A site made mostly of loops, where aromatic and aliphatic side chains lie among charged ones, poses a double problem: a binder has to cover hydrophobic surface without stranding the polar groups beside it. The target here, a DUF1284 domain-containing protein from a Candidatus Bathyarchaeota archaeon, presented such a site to a 112-residue nanobody (VHH). All structures and binding effects described below were computed, and none was measured.

Target sequence: MATLKLTNARRARLKAEVSSLRLRGHHLICLNFLKEAFGPRFTELLEDMRKRALSGEEIEVIEGPDEICYACPFFRAGRCLYEEEVADMDRSALEILGLRVGDKVLMEHVRAVLRQKPEELRDFCSDCEFLSTCQPEVEKFLGT

Starting nanobody: EVQLVESGGGLVQAGGSLRLSCVASGINISGKMMAWYRQPPGNERDWVATIFKDPGVYADSVKGRFTVSRDNAKNTLYLQMNSLEPEDTATYYCWDTRNDIWGQGTLVTVSS

Structure prediction before any mutation:
């Protein structure tokens, strides 16, 4: 009883300390394709988070800023300078993926959905200011 | 044909100021994400500043000294560089992030 109790409490604390990825809608898509931006510090964060996601770490879909946002140069005073625009991108991404805020998902599932929706993925990226950076990676991903 | 043409580079003493211009043709830069990069001699290009709408955002090495802005009527991007240091010596390029269009660059040399 006491040993099991301590083991469970220790396990719960360790699980909480090994945080799940928490991503807003458009980052579920864009993390796969945006290889670099804003210099090496931000680029290294993207690489590290992409590796965690692709290794099978569970992702919680959230509303509002995530860890990528907190490191982004456009994040100021507790919000994105362009929050309205990126919130629209979040809604579009979640619609494409068939996901809702609060869902738990693996990146492998997100990628499988995107492979089944190539036109929607291309349209999602077509108006983005990072198009030239992401488009080659999107086309490689789609096998084109 | 789409072109970005930088100008305003030159030789300046440490502590001095320069304003770089990037004139765009064939595209409208209003409301678009535009960036400044620099390439120090013998090194790779480093990010300097980006402007989408307002305000601009900056690399740590230039924050507080450099200001990116644009004049939509002139279709021109600017980089105001104050308190220049020898480490700011580089060829400066403007970049249209969406279309992957770079200017030819303008050389800035900061002497001590």
């Amino acid at each position: 009883m006491a040993t099991l109790k301590l083991t469970n409490a220790r396990r719960a604390r360790l699980k909480a300390e090994v945080s799940s990825l928490r991503l807003r809608g458009h980052h579920l898509i864009c993390l796969n394709f945006l290889k670099e931006a804003f210099g090496p510090r931000f680029t290294e964060l993207l690489e590290d988070m992409r590796k965690r996601a692709l290794s099978g770490e569970e992702i919680e879909v959230i509303e509002g800023p995530d860890e990528i946002c907190y490191a982004c140069p456009f994040f100021r005073a507790g919000r994105c300078l362009y929050e309205e625009e990126v919130a629209d991108m979040d809604r579009s991404a979640l619609e494409i993926l068939g996901l809702r805020v609060g869902d738990k998902v693996l990146m492998e599932h997100v990628r499988a959905v995107l492979r089944q929706k190539p036109e929607e993925l291309r349209d999602f990226c077509s108006d983005c200011e990072f198009l030239s950076t992401c488009q080659p990676e999107v086309e490689k991903f789609l096998g084109t | 044909e789409v072109q970005l043409v930088e100008s305003g580079g030159g030789l300046v003493q440490a502590g001095g100021s320069l304003r770089l211009s990037c004139v765009a043709s064939g595209i409208n830069i209003s409301g678009k994400m535009m960036a400044w990069y620099r390439q120090p001699p013998g090194n790779e290009r480093d990010w300097v500043a980006t402007i989408f709408k307002d305000p601009g955002v900056y690399a740590d090495s230039v924050k507080g000294r450099f200001t990116v802005s644009r004049d939509n009527a002139k279709n021109t991007l600017y980089l105001q560089m104050n308190s220049l240091e020898p480490e700011d010596t580089a060829t400066y390029y403007c970049w249209d992030t969406r279309n992957d269009i770079w200017g030819q660059g303008t050389l800035v040399t900061v002497s001590s």

Residues are numbered sequentially along each chain, not by an antibody scheme. In the starting model, the binder's CDR2 lay against target Pro73, Phe74, Leu81 and Tyr82, while its CDR3 followed the target segment from Ser126 to Ser132. Met33 of CDR1 reached into both regions, and framework Trp47 rested on target Phe38 and Pro73. Each mutant carried one change and was compared with the template, meaning the best design up to that point.

R98Q replaced a CDR3 arginine whose side chain hydrogen-bonded to the backbone of target Ser126 and Cys128 and lay against Asp127, Glu129 and Leu131. Its main chain also paired with that of target Glu129 and Ser132. With this change included, the binder was predicted to underperform the template. Gln98 kept the main-chain pairing, the bond to Cys128 and the packing on Glu129, but lost touch with Ser126, Asp127 and Leu131. A shorter, neutral side chain was probably less suited to spanning this acidic stretch.

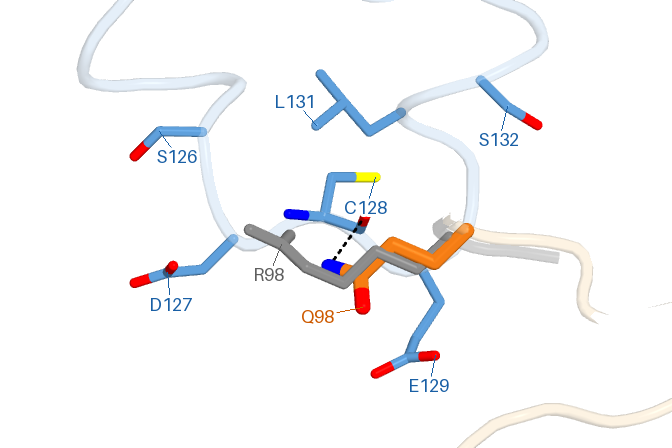
R98Q near target Ser126, Asp127, Cys128, Glu129, Leu131 and Ser132, with the old side chain in gray, the new one in orange and target residues in blue. In every panel, a dashed line is a polar contact in that particular model; the discussion ignores those that don't recur across predictions.

K32Y changed a CDR1 lysine that only grazed target Glu129. Relative to the template, it made the predicted interaction much weaker. The mutant could not be placed on the target with confidence, and so slight an original contact did not explain the loss. The lysine may have mattered for its charge near an acidic surface or for the shape of CDR1.

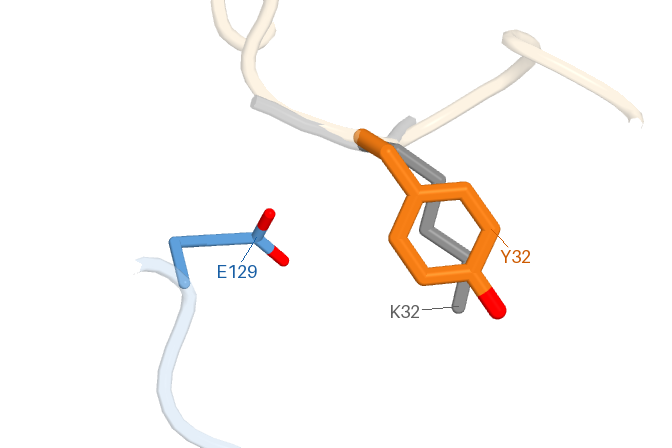
K32Y shown with target Glu129.

N99I altered a CDR3 asparagine at the fringe of the interface, in marginal contact with target Ser132. In comparison to the template, this mutant showed a large loss of predicted affinity. No reliable binding mode emerged, leaving the cause open. Asparagine readily adopts turn conformations that are difficult for β-branched isoleucine, so a distorted CDR3 was one possibility.

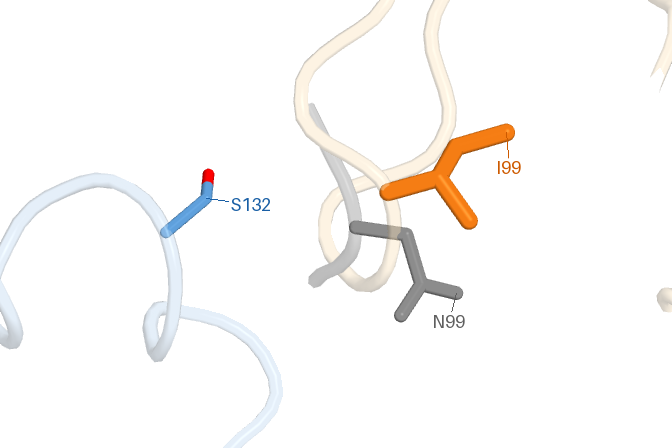
N99I near target Ser132, with the mutant laid onto the pose of the earlier design.

R98F returned to the arginine that ran along the target from Ser126 to Ser132. This mutant was flagged as probably far looser than the template. Phe98 still lay against target Asp127, Cys128 and Leu131, but the hydrogen bonds at this position were gone, including those between the main chains. The ring could not donate to backbone carbonyls and apparently displaced the loop as well, which would explain why it fared worse than glutamine.

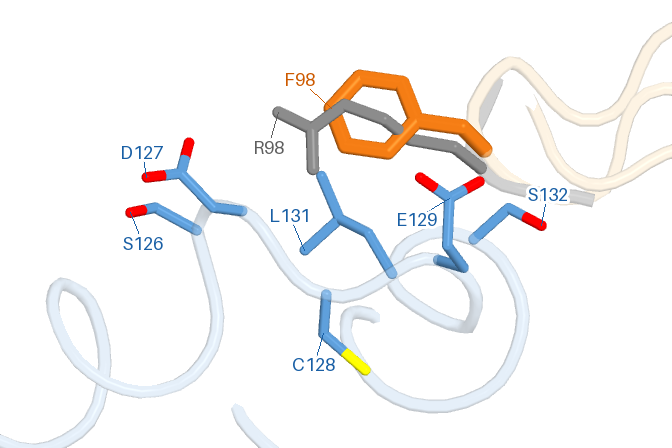
R98F among target Ser126, Asp127, Cys128, Glu129, Leu131 and Ser132.

D100G removed the side chain of a CDR3 aspartate that rested against target Ser132. With glycine in place, the binder was expected to outbind the template. The Gly100 backbone now hydrogen-bonded to Ser132, while binder Thr97 gained packing on target Phe130 and binder Trp47 on target Gly39. In exchange, Thr97 lost its bond to the backbone of target Glu129, and Arg98 its contact with target Asp127. The extra room or backbone freedom probably let CDR3 settle more favorably. The D100G mutant became the template.

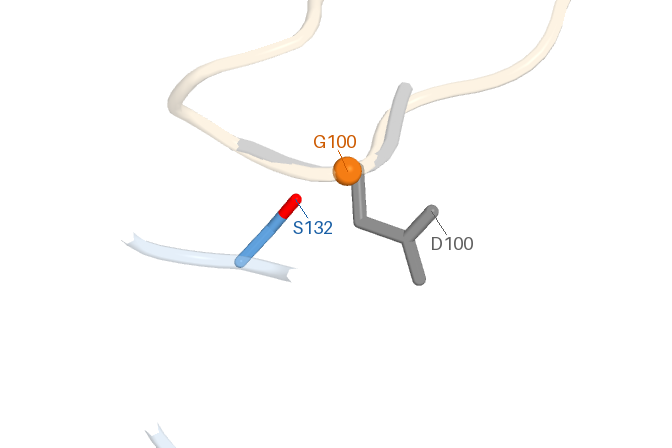
D100G beside target Ser132.

D54E lengthened a CDR2 aspartate whose backbone hydrogen-bonded to target Tyr82. Relative to the template, the modelled interaction was neither appreciably stronger nor weaker. Glu54 only brushed target Leu81 and Tyr82, and the hydrogen bond was no longer seen. Neither that bond nor the length of the acidic side chain appeared to matter much, and Asp54 was retained.

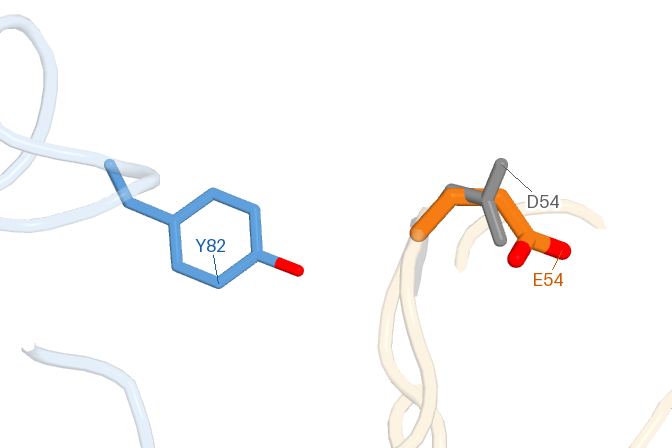
D54E shown with target Tyr82.

G100V put a branched side chain on the CDR3 glycine whose backbone bonded to target Ser132. The binder carrying it showed a steep fall in predicted affinity compared with the template. Its position on the target was too uncertain for contacts to be assigned. Valine may have crowded Ser132 or ruled out a backbone conformation available to glycine.

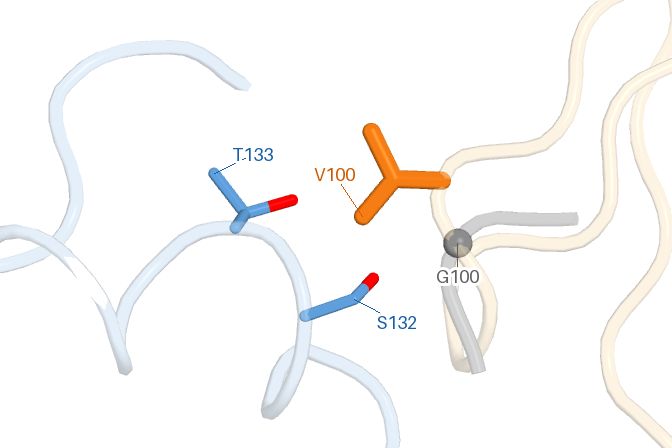
G100V near target Ser132 and Thr133.

F52Y added a hydroxyl to the CDR2 phenylalanine that sat against target Tyr82 and Glu129. The prediction marked this mutant as probably tighter than the template. Tyr52 preserved those contacts and also reached target Glu85, forming a hydrogen bond to it, while binder Arg98 regained its contact with target Asp127. The likely advantage was that the ring kept its packing while offering a donor to a nearby carboxylate. The change was carried forward, giving the template F52Y/D100G.

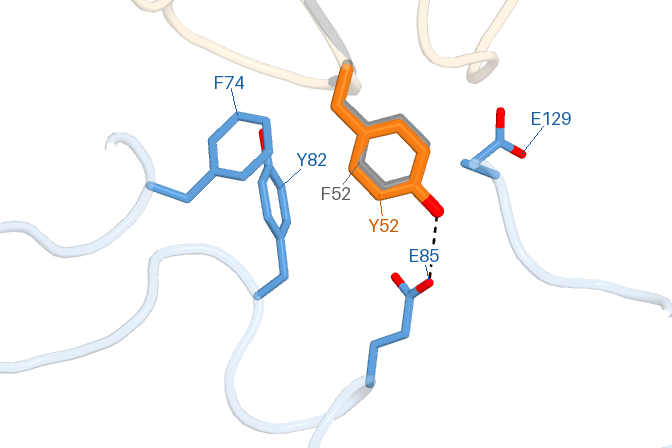
F52Y with target Phe74, Tyr82, Glu85 and Glu129.

R98K exchanged one basic residue for another at the CDR3 position that bonded to the backbone of target Ser126 and Cys128. With lysine there, the binder was predicted to track the template closely. Lys98 lost the bond to Cys128 but kept the one to Ser126, the main-chain pairing and the packing on target Asp127, Glu129 and Leu131. Binder Thr97 traded its contact with target Phe130 for a bond to the Glu129 backbone. Together with the glutamine and phenylalanine mutants, this suggested a need for a long, flexible, positively charged donor more than for arginine itself. Arg98 stayed in the template.

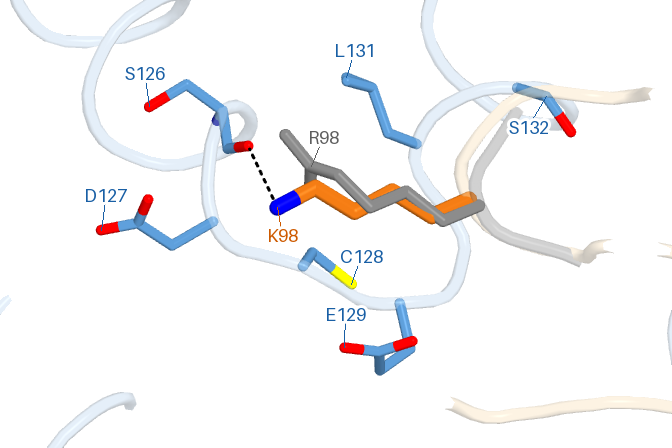
R98K along target Ser126, Asp127, Cys128, Glu129, Leu131 and Ser132.

G100K placed a long, charged side chain where the binder's glycine had met target Ser132 through its backbone. The change made the computed interaction far weaker than the template's. Lys100 lay against target Ser132 and Thr133, but the backbone bonds to Ser132 from binder positions 97 and 100 disappeared, and one formed from Arg98. Accommodating the side chain seemed to have shifted CDR3, at a cost that the added packing did not repay.

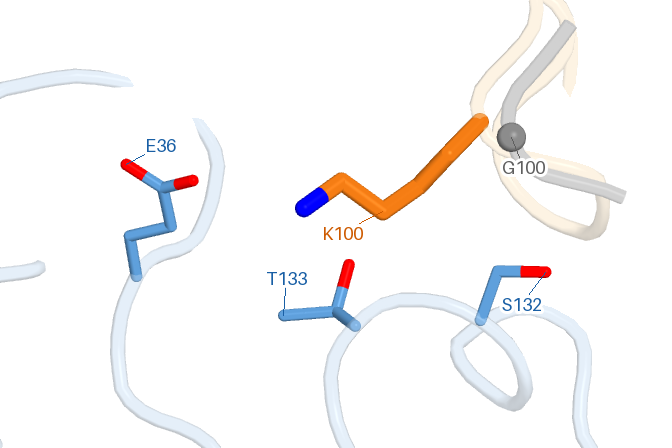
G100K with target Glu36, Ser132 and Thr133.

M33R changed the CDR1 methionine that nestled against target Phe74, Glu129 and Phe130 and bonded to Glu129 through its backbone. Compared with the template, this mutant suffered a large loss of predicted affinity. No dependable pose was obtained. Although acidic target residues were close by, a bulky charged group was presumably a poor fit for a space bordered by phenylalanine rings.

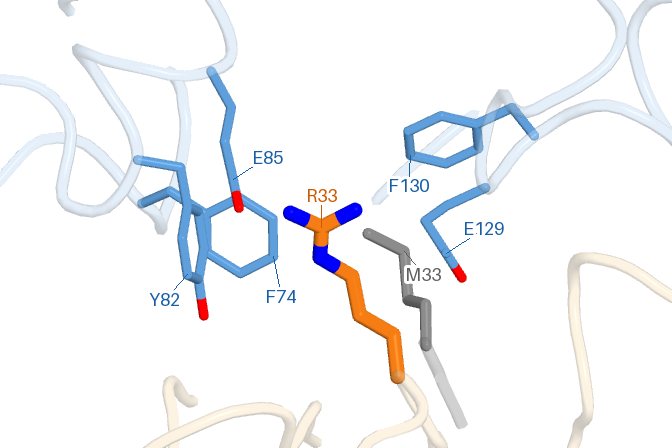
M33R shown with target Phe74, Tyr82, Glu85, Glu129 and Phe130.

V57D substituted a carboxylate for the CDR2 valine that covered target Pro73 and Phe74. It was flagged as probably much looser than the template. The model did not settle on a trustworthy complex. A plausible reason was that aspartate gave up hydrophobic packing and would also have had to shed water against a nonpolar patch.

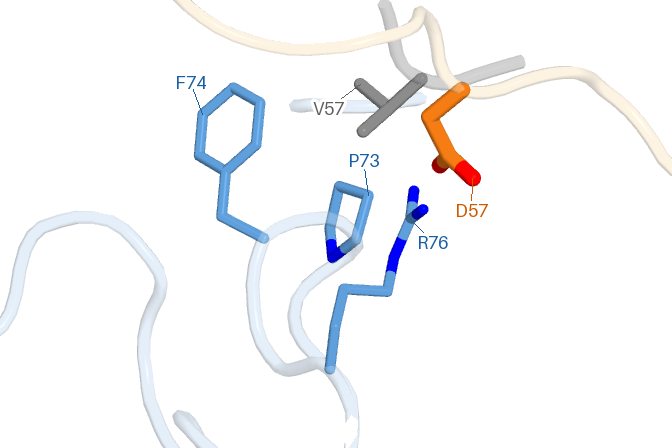
V57D near target Pro73, Phe74 and Arg76.

K53P replaced a CDR2 lysine that formed a salt bridge with target Glu85, leaned on target Tyr82 and bonded to it through the backbone. With proline at this position, the binder was expected to underperform the template. Pro53 kept only the packing on Tyr82, although binder Tyr52 picked up a backbone bond to that residue. Loss of the charge pair was the likeliest cause, but the constraint that proline places on the loop could also have contributed.

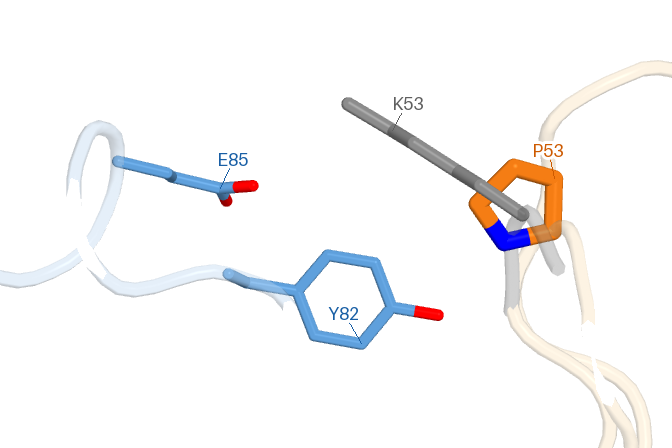
K53P with target Tyr82 and Glu85.

P55V changed a CDR2 proline that touched target Leu81. Relative to the template, it strengthened the predicted interaction. Val55 contacted target Phe74 as well as Leu81, and the surrounding contacts rearranged. Binder Tyr52 gained a backbone bond to target Tyr82 as Lys53 and Asp54 lost theirs, and binder Met33 no longer touched Phe74. Better coverage of the hydrophobic patch, perhaps helped by release of the proline constraint, appeared to outweigh those losses. The template became F52Y/P55V/D100G.

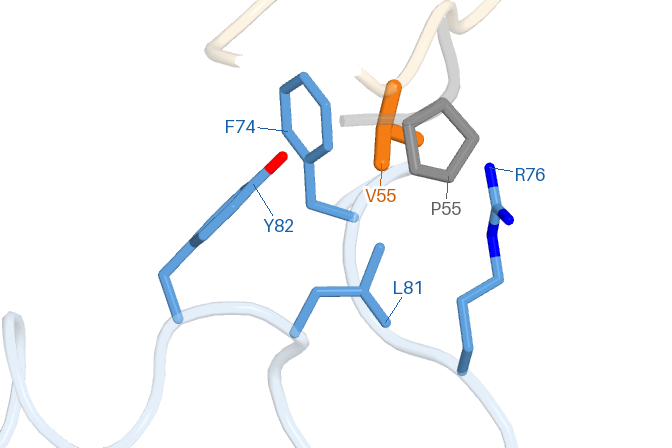
P55V among target Phe74, Arg76, Leu81 and Tyr82.

G100A added just a methyl group to the CDR3 glycine bonded to target Ser132. In comparison to the template, the mutant showed a sharp drop in predicted affinity. Ala100 kept the backbone bond and packed against Ser132. Binder Thr97 and Arg98 lost their packing on target Phe130 and Leu131, respectively, while hydrogen bonds appeared from Thr97 to the target's Glu129 backbone, from Arg98 to its Asp127 backbone and from binder Gly56 to its Arg76. These mixed shifts did not account for the size of the drop. Since aspartate, valine, lysine and alanine all fell short of glycine, the position probably required either no side chain or glycine's backbone freedom.

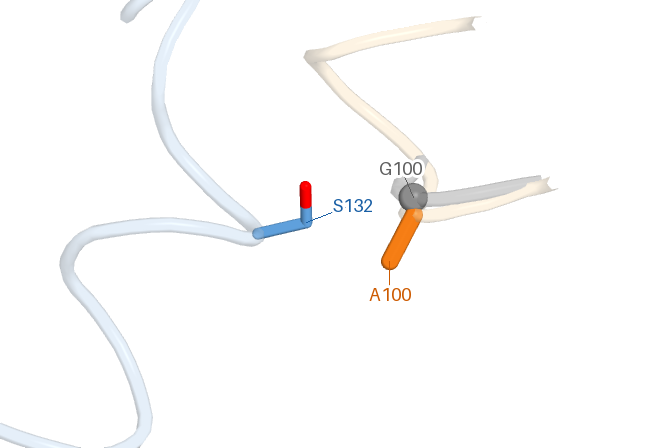
G100A beside target Ser132.

K53R swapped the CDR2 lysine that lay on target Tyr82 and paired with target Glu85 for the other long basic residue. The result was flagged as probably indistinguishable from the template in binding. Arg53 reproduced both the packing and the salt bridge. Set beside the proline mutant, this suggested that a positive charge within reach of Glu85 mattered more than which residue supplied it. Lys53 was retained.

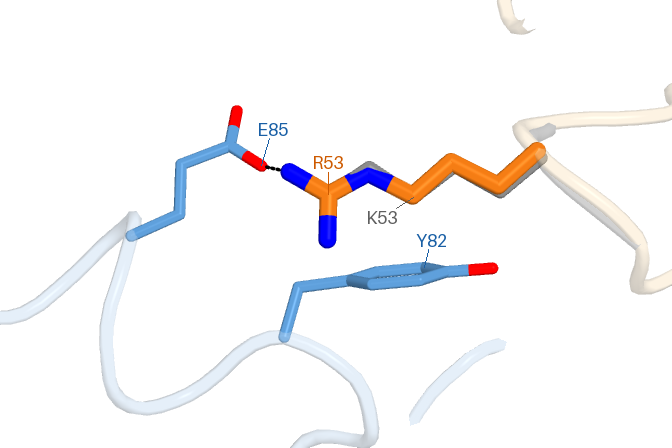
K53R with target Tyr82 and Glu85.

The best design overall was F52Y/P55V/D100G, which was predicted to bind far better than the starting nanobody and had a confidently modelled interface.

Final nanobody: EVQLVESGGGLVQAGGSLRLSCVASGINISGKMMAWYRQPPGNERDWVATIYKDVGVYADSVKGRFTVSRDNAKNTLYLQMNSLEPEDTATYYCWDTRNGIWGQGTLVTVSS

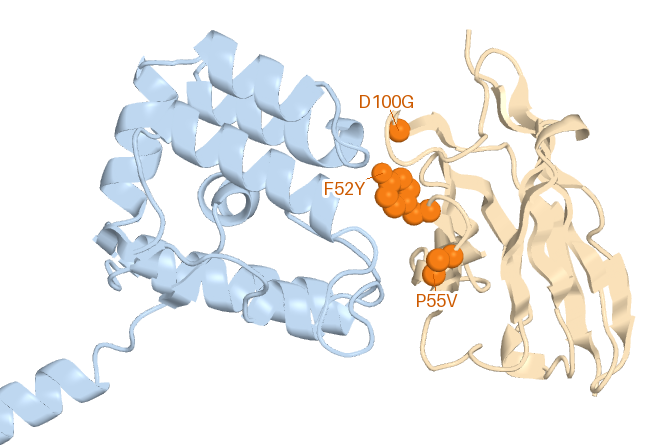
The whole final complex, with the target in pale blue, the binder in pale orange and the side chains that differ from the start as orange spheres.

Taken together, the predictions favored a binder that met each part of this site with its own chemistry. Over target Pro73, Phe74 and Leu81, they favored compact hydrophobic side chains, supplied by Val55 and Val57 of CDR2. Around target Tyr82 and Glu85, they favored an aromatic residue bearing a hydrogen-bond donor at binder position 52 and lysine or arginine at 53, while position 54 accepted either acidic residue. Along target Ser126 to Ser132, they favored arginine or lysine at binder position 98, main-chain hydrogen bonding from CDR3 and glycine at 100, with binder Met33 and Thr97 lying against target Phe130. The final model also placed binder Trp47 and Thr50 on target Phe38 and paired binder Asp60 with target Arg41, although no mutant tested those contacts.

The predictions disfavored arginine at binder position 33 and aspartate at 57, both beside hydrophobic target surface, along with the uncharged replacements tried at 53 and 98 and every side chain tried at 100. They also favored keeping the binder's Lys32 and Asn99, where the single replacement tried at each was costly even though the original residues had made little contact with the target.